Q: The target is an ORC1/DEAH AAA+ ATPase domain-containing protein from Pseudomonadota.

Target sequence: MMRTKIVPVSNVARLSAASEALLDRAAGMPGMGLIHGDTGLGKTTAVTWLITRNNGVYVRALSTTTPSSLLRTIARELDLDPRPSNVETVEAIVQRLAETGRPLFVDEADYLVNRAALVETLRDIHDLATVPVVLIGMAGIQRKIKARQQLTGRIAQWVEFQPATREDVRLLAQHLAEVEIDDALLGALHEATHGSMRLAVVGLSHIEARAKAKGQKRIGLADWPAGTNFFFGDAPRRPAKAA

Starting nanobody, numbered sequentially: DVQLVESGGGLVQAGGSLRLSCAASGFTFFLDNMYWGRQAPGKGREWVSGIIVELLLTAYASSVKGRFTISRDNAKNTLYLQMNNLKPEDTALYYCVKDKGGFPLLPHRFDRYGYWGQGTQVTVSS

Predicted starting complex, target first:
């Protein structure tokens, strides 16, 4: 019954829909994607989940990435030895991707998008292997990509991670908390998080702890003292969440 | 301090089932992503399954999808792995893993980015 009761949060729902659209696209349709957004919105975790679900190939760009080093990194993730030339390495990569159908995910794409040679390398891999190629970057990268005609016509799916919605917080409460939390208190929590999913989970933990300390099965805004911080409970900060 | 104590392993015939448990303490169980990992003889550690709290997701390695089910009981601070239709290649030392700040699906990071329990042995005879 596990999956019939779980409704994904809004960013994950949009990401899943985009992924399915890329994977199920008609022959000849563009198969690149862009995932972008600010830190703290769950982008990295959601992308990593997507990679697992689709048996993706993951590489991360660096400020020092060159076409040669990018190709070597991709080849290594595919269990291939690099060839004597970039052309031959691309051919080996393309063959392995085409045979496996594995989508390619390129993180930190902010380092790549202003460098024509890197952009062209990724375009060529997508065109030749016909597997999805997904770029992952920070907020604002979409503007730089729109300036690159080699990519614009190939990116069929553009996913911007958004701040958590009121409904996202309600879903978290429904699935994570044992106590019932009224809408007014959930609204106050959502406002305090400024759209952070992680802070929503932290706040729900503290709300539940207070309800249980008072033996309550339901808690509302009237039960939450004015001025009480949602994110710093009576207990110490979690020691296991380093940095 | 983080403590993770696995149990429920044992010897089972191929096609059989086992349920692993992990008793957790020393952190706020509700808040954290939790995983199961395993290590077969002579092999590196492998991610098996995970719960991703802030996204309301469960995830599975392709080798176990459809056969294994991860779940948690927040009231008991306990993580579970229901393993059905076991195969000899599932033979391994199974570990409960608490997230340390890196999602374990990235192959170069799984071993380094978790707090690991002592493990419970699962042996599947053919």

A: Every effect on binding described here, like every structure, is computed rather than measured.

Q: Is the binder's Ile52Leu with Glu54Phe harmful or helpful?

A: Harmful, the predictions say. In CDR2, residue 52 trades the target's Trp49 for Thr45 and Thr48, while Phe54 touches target Arg198 but cannot keep glutamate's salt bridge to it. The binder moves, and its Phe30 leaves the target's hydrophobic Leu176, Val201 and Leu204. Either substitution could be responsible.

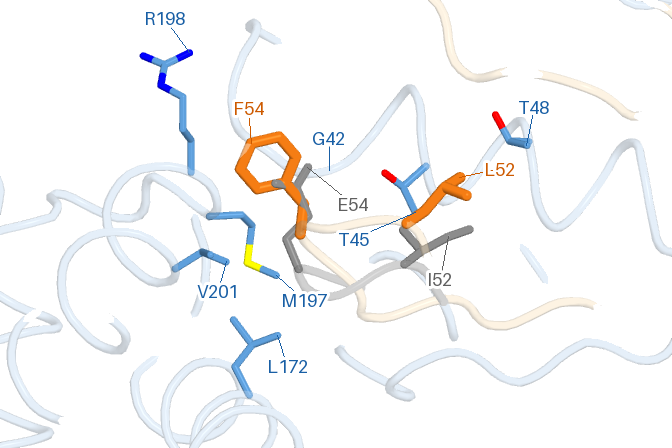
Glu54Phe and Ile52Leu near target Thr45, Thr48 and Arg198, with old side chains gray, new ones orange and target residues blue. Dashes in these pictures mark polar contacts in a single prediction; the text follows the consensus of the predictions, so the two can differ.

Q: Characterise the effect of Asp99His with Tyr115Ile.

A: Unfavourable: predicted binding suffers. Neither CDR3 position holds a lasting target contact before or after. Yet binder Leu106 loses target Tyr58, and binder His108 its hydrogen bond to target Glu77, perhaps because the loop changes shape.

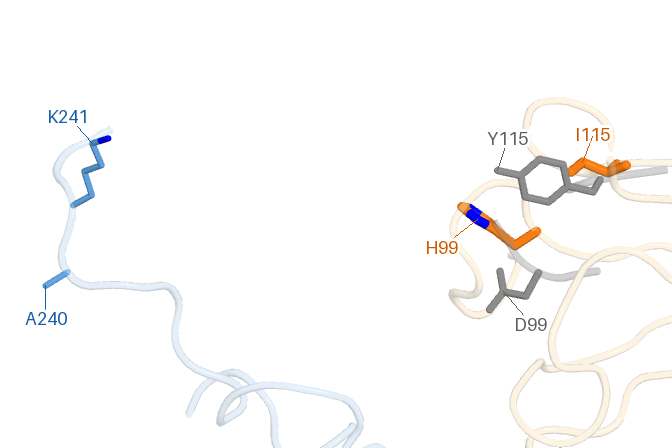
Asp99His and Tyr115Ile, with target Ala240 and Lys241.

Q: How do Phe103Leu and Tyr115Gly affect the thermodynamic favourability of binding?

A: It is essentially unaffected in the model. Binder Phe103 only grazes target Thr48, and neither new residue makes a steady contact. Binder His108 loses its bond to target Glu77, possibly offset by a new salt bridge from binder Asp32 to target Arg198. The starting sequence remains the working design.

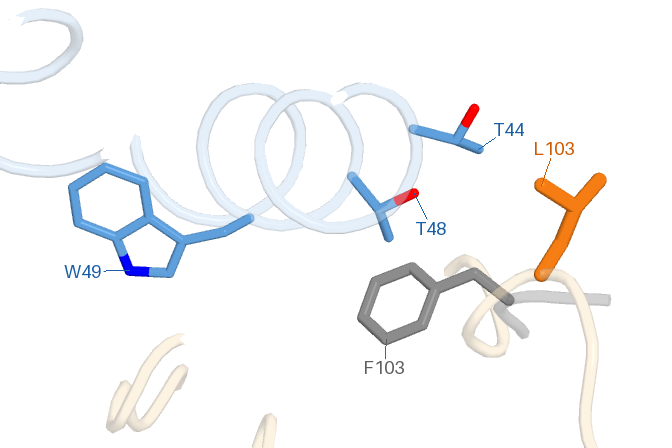
Phe103Leu near target Thr44, Thr48 and Trp49.

Q: Do Phe30Asp, Leu56Ile and Leu105Gln bring stronger binding than the working design's?

A: No, predicted binding weakens greatly. In CDR1, Phe30 lies against target Leu176, Ala177, Val201, Leu204 and Ser205; aspartate offers only a hydrogen bond to Ser205. Ile56 retains target Leu176 and reaches Val7, but gives up Val9, Leu171, Leu172 and His175. Gln105 loses target Thr48, and the binder repositions. Lost hydrophobic burial is the likely cost.

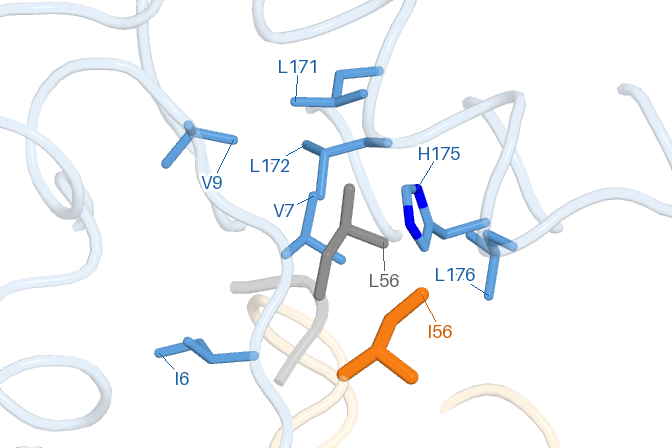
Leu56Ile among target Val7, Leu171, Leu172, His175 and Leu176.

Q: Is Ile52Gly with His108Gln helpful or harmful?

A: Very harmful, by prediction. No reliable binding arrangement emerges, so the new contacts are unknown. Glycine removes the side chain resting on target Trp49 and may loosen CDR2, while glutamine replaces the partner of target Glu77. This design cannot separate the two effects.

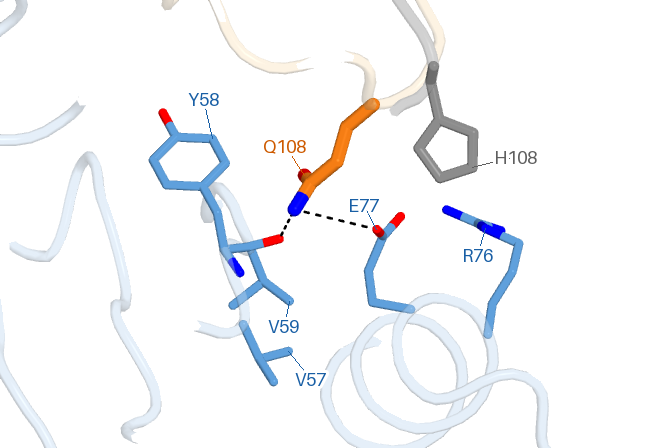
His108Gln near target Tyr58 and Glu77.

Q: What is the effect of Leu57Arg with Lys98Ser?

A: Strongly unfavourable: predicted binding suffers, and again the binder cannot be placed with confidence. Its Leu57 sits against target Val12 and Trp49, a nonpolar surface that plausibly suits a long, charged side chain poorly. Binder Lys98 has no steady target contact but could support CDR3.

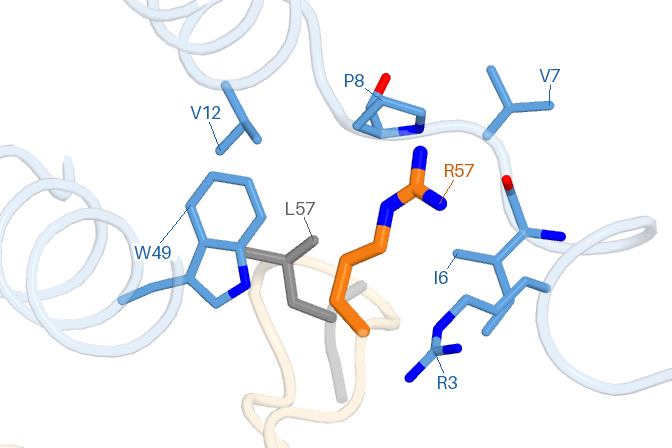
Leu57Arg laid onto the earlier design's pose, near target Val12 and Trp49.

Q: What happens to the favourability of binding with Leu31Glu, Ile52Tyr and Leu105Ile?

A: It goes up sharply in the model, and this becomes the working design. Glu31 keeps leucine's backbone hydrogen bond to target Arg198 and its contacts with Val201, Val202 and Ser205, adding a hydrogen bond to Ser205. The larger Tyr52 spans target Thr45 as well as Trp49, while Ile105 only brushes Thr48. Binder Thr58 gains a backbone hydrogen bond to target Trp49, though binder Glu54 loses its salt bridge. The additions probably outweigh the losses, but no substitution can be credited alone.

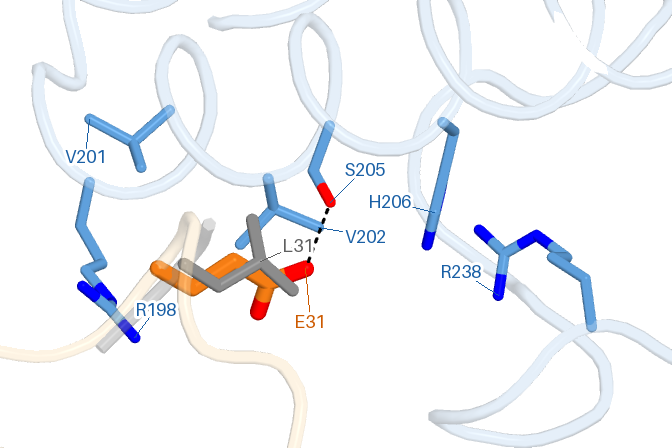
Leu31Glu beside target Arg198, Val201, Val202 and Ser205.

Q: Do Phe27Met, Glu31Phe and Pro104Glu strengthen binding?

A: No, computed binding is far weaker. Binder position 27 stays out of steady contact. Phe31 cannot hydrogen-bond to target Ser205 and leaves Val201. Glu104 bonds to target Thr45 but abandons proline's contact with Thr48, and may make CDR3 floppier. The binder shifts, pulling its Phe30 off target Leu176, Ala177 and Val201.

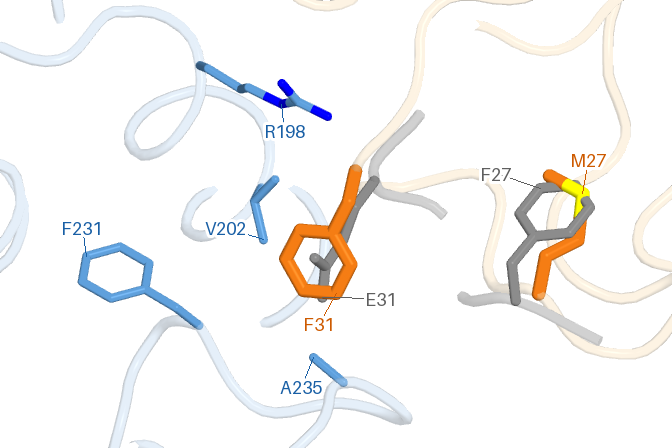
Glu31Phe and Phe27Met, with the old binder laid onto the new pose, near target Arg198, Val202 and Ala235.

Q: Is Phe103Glu with Arg109Tyr harmful or helpful?

A: Helpful, according to the predictions, and both are carried forward. In CDR3, Glu103 has less contact with target Thr44 than phenylalanine does, but Tyr109 hydrogen-bonds to target Glu77, which arginine only skims. That bond may explain the gain, though the substitutions are not tested apart.

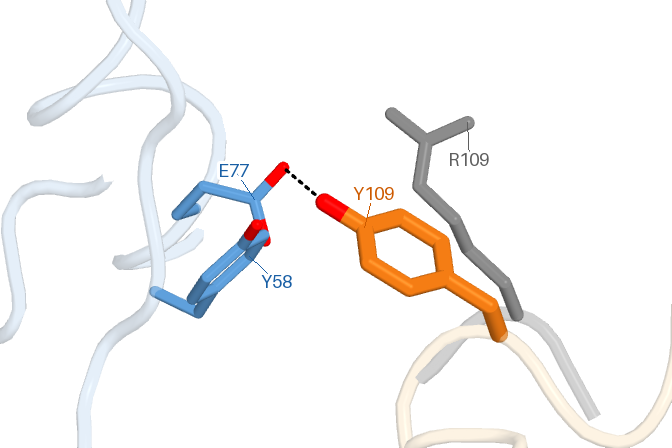
Arg109Tyr near target Tyr58 and Glu77.

Q: Characterise the effect of Val53Tyr, Leu55Phe and Leu106Asn.

A: Very unfavourable: modelled binding suffers. Tyr53 meets target Arg198 in place of valine's Leu176 and Val201. Phe55 keeps most of leucine's neighbours but loses target Thr45. Polar Asn106 gives up target Thr48, Ile51 and Tyr58 for glancing contacts. The binder moves and its Phe30 is dislodged, suggesting that the extra bulk in CDR2 fits poorly.

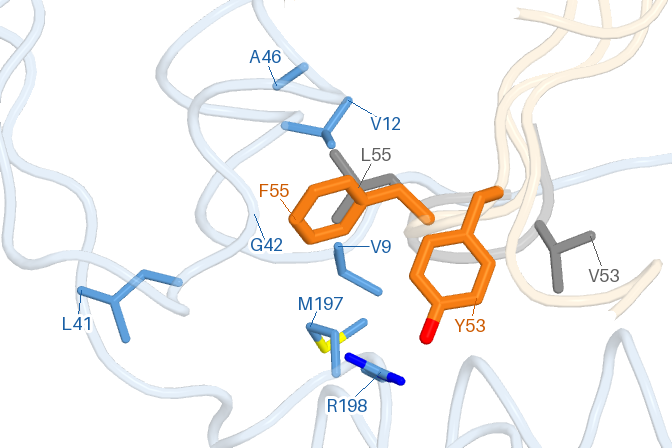
Leu55Phe and Val53Tyr near target Val9, Val12, Met197 and Arg198.

Q: How do Leu57Phe, Thr58Asp and His108Asn affect the favourability of binding?

A: It goes down steeply, as computed. Phe57 keeps target Trp49 but exchanges Val12 for Ile6, Thr45 and Thr48. Asp58 loses the backbone hydrogen bond to target Trp49, and Asn108 bonds to the backbone of target Tyr58 instead of to Glu77. The binder settles differently, and the new contacts apparently cannot make up for its Phe30 leaving target Leu176, Ala177 and Val201.

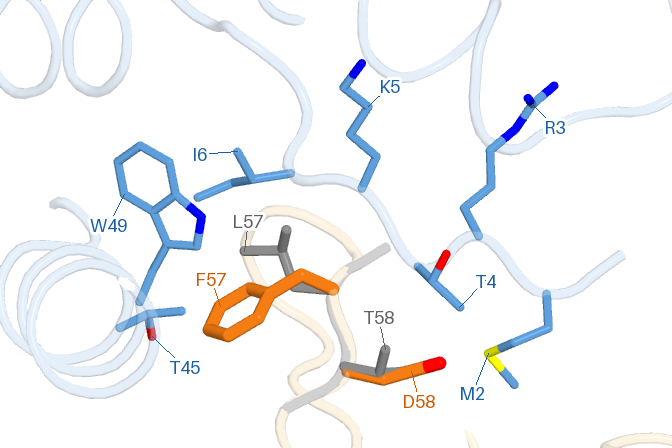
Leu57Phe and Thr58Asp, with the old binder laid onto the new pose, near target Arg3, Ile6 and Trp49.

Q: Do Glu31Pro, Glu54Leu and Leu106Met bring stronger binding?

A: No, predicted binding weakens. Pro31 touches only target Val202, losing the hydrogen bond to Ser205. In the working design, binder Glu54 bonds to target Thr45 and again forms a salt bridge with Arg198; leucine can do neither. Met106 keeps target Tyr58 but trades Thr48 and Ile51 for Thr44. The lost polar links may be why the binder slips.

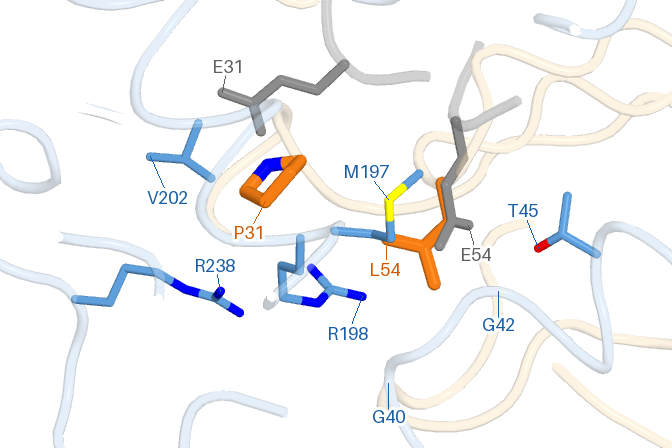
Glu54Leu and Glu31Pro near target Thr45, Arg198 and Val202.

Q: Is Leu55Ile with His108Lys harmful or helpful?

A: Helpful, by prediction, and both join the working design. Ile55 keeps target Val12, Thr45 and Ala46, dropping Val9, Gly42 and Met197 but reaching Trp49. Lys108 replaces histidine's hydrogen bond with close contact against target Glu77 and a salt bridge to Asp79. A positive charge plausibly suits this acidic patch, though isoleucine may contribute too.

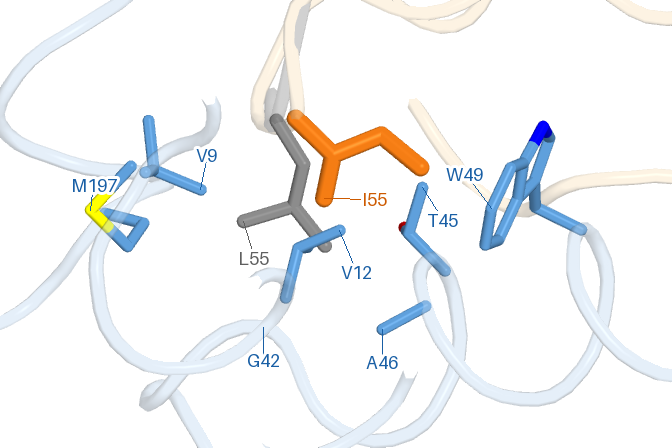
Leu55Ile among target Val12, Thr45, Ala46 and Trp49.

Q: What is the effect of Val53His, Glu54Met and Ile55Trp?

A: Unfavourable: computed binding suffers. His53 leaves target Leu176 and Val201, Met54 loses the hydrogen bonds to target Thr45 and the Arg198 backbone, and Trp55 touches more of the target but not Trp49. Binder Phe30 also loses target Leu176, Ala177 and Leu204, so crowding in CDR2 may be disturbing CDR1.

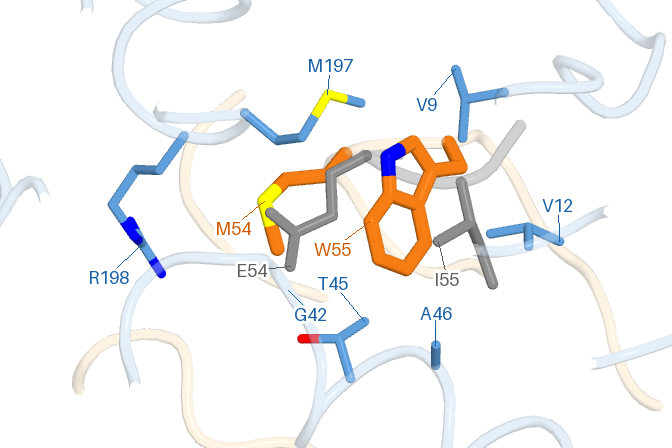
Ile55Trp and Glu54Met near target Val12, Thr45, Met197 and Arg198.

Q: How does the favourability of binding respond to Val53Ile, Leu56Val and Pro104Phe?

A: It drops a long way in the model. Ile53 retains valine's contacts. The shorter Val56 still reaches target Leu172 and His175 but not Leu171 or Leu176, and Phe104 loses target Thr45. An underfilled pocket and the loss of proline's rigidity are both plausible causes.

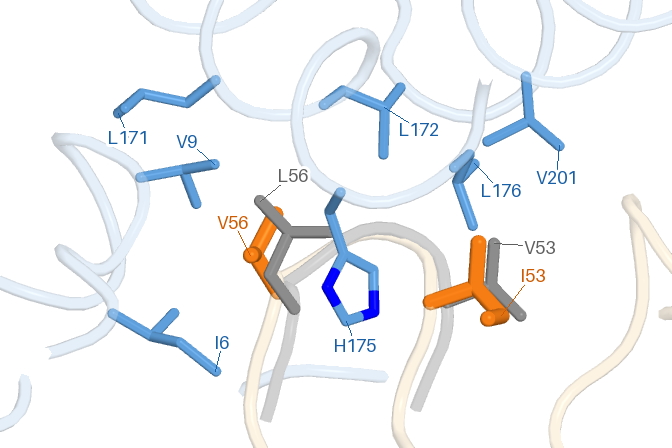
Leu56Val and Val53Ile near target Leu171, Leu172, Leu176 and Val201.

Q: Do Phe30Tyr and Lys108Gln bind more strongly than the working design?

A: No; predicted binding roughly matches it, and neither is kept. Tyr30 loses target Ala177 and Val201 but hydrogen-bonds to Glu208 and the backbone of Leu204 and Ser205. Gln108 exchanges the salt bridge for hydrogen bonds to target Glu77 and the Tyr58 backbone, while binder Tyr109 loses its bond to Glu77. The trades seem to cancel. Glutamine is tolerated here, which points to Ile52Gly as the likelier problem in their earlier pairing.

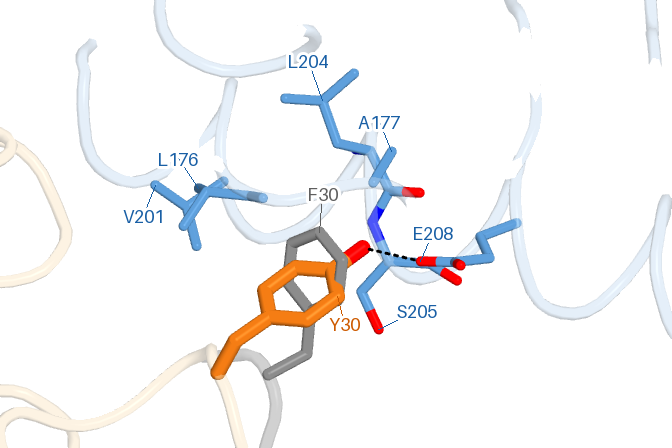
Phe30Tyr near target Leu176, Leu204, Ser205 and Glu208.

Q: Is Leu56Ser with Leu57Phe harmful or helpful?

A: Very harmful, the predictions say. Small, polar Ser56 leaves target Leu171, Leu172 and His175 and only grazes Leu176. Phe57 adds target Ile6, Thr45 and Thr48 to Trp49, but that apparently cannot compensate for vacating the hydrophobic pocket.

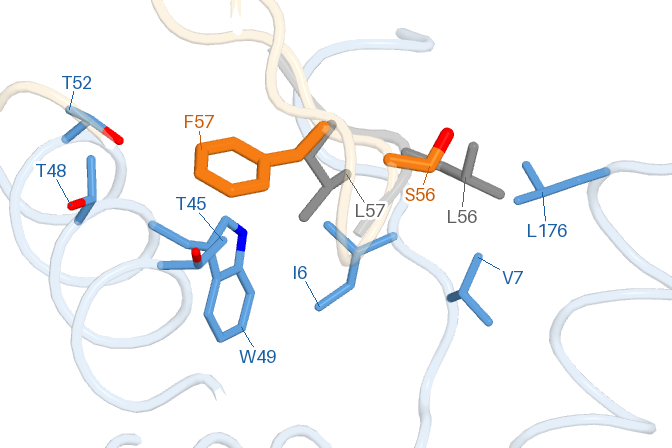
Leu56Ser and Leu57Phe, with the old binder laid onto the new pose, near target Ile6, Trp49 and Leu176.

Q: Which design is best overall?

A: The one carrying Leu31Glu, Ile52Tyr, Leu55Ile, Phe103Glu, Leu105Ile, His108Lys and Arg109Tyr. It is predicted to bind far better than the start, with a confidently modelled interface.

Final sequence: DVQLVESGGGLVQAGGSLRLSCAASGFTFFEDNMYWGRQAPGKGREWVSGIYVEILLTAYASSVKGRFTISRDNAKNTLYLQMNNLKPEDTALYYCVKDKGGEPILPKYFDRYGYWGQGTQVTVSS

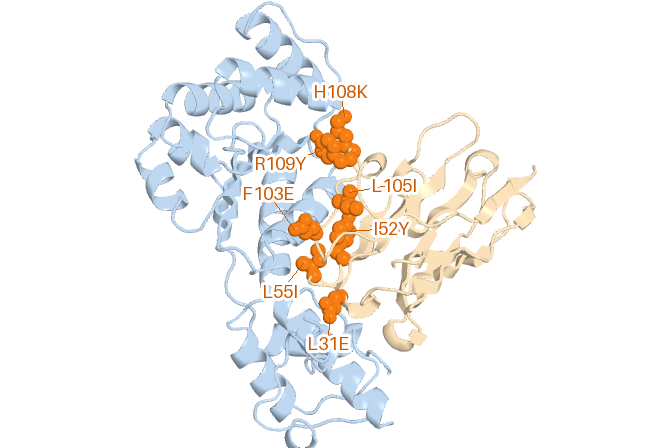
The whole final complex, with the target pale blue, the binder pale orange and side chains that differ from the start as orange spheres.

Q: What does this target want from a binder?

A: The predictions favour a closely fitted hydrophobic core, although substitutions come in groups, so each preference is an inference. Binder position 30 suits an aromatic ring beside target Leu176 and Ser205, and position 56 a leucine against target Leu171, Leu172, His175 and Leu176. Binder Val53, Ile55 and Leu57 supply modest aliphatic side chains, with the larger Tyr52 covering target Thr45 and Trp49. In CDR3, Pro104 and Leu106 hold the surface around target Thr48.

Around that core, they favour complementary polar groups: binder Glu31, Asp32 and Glu54 near target Arg198, and hydrogen-bond donors at binder positions 108 and 109 facing target Glu77, with lysine also reaching Asp79.

They disfavour designs with rings at binder positions 53, 55 or 57, charge at 30 or 57, nonpolar replacements for Glu31 or Glu54, or substitutions for Leu56, Pro104 or Leu106. New contacts are a poor bargain in these models when they pull binder Phe30 from its hydrophobic patch.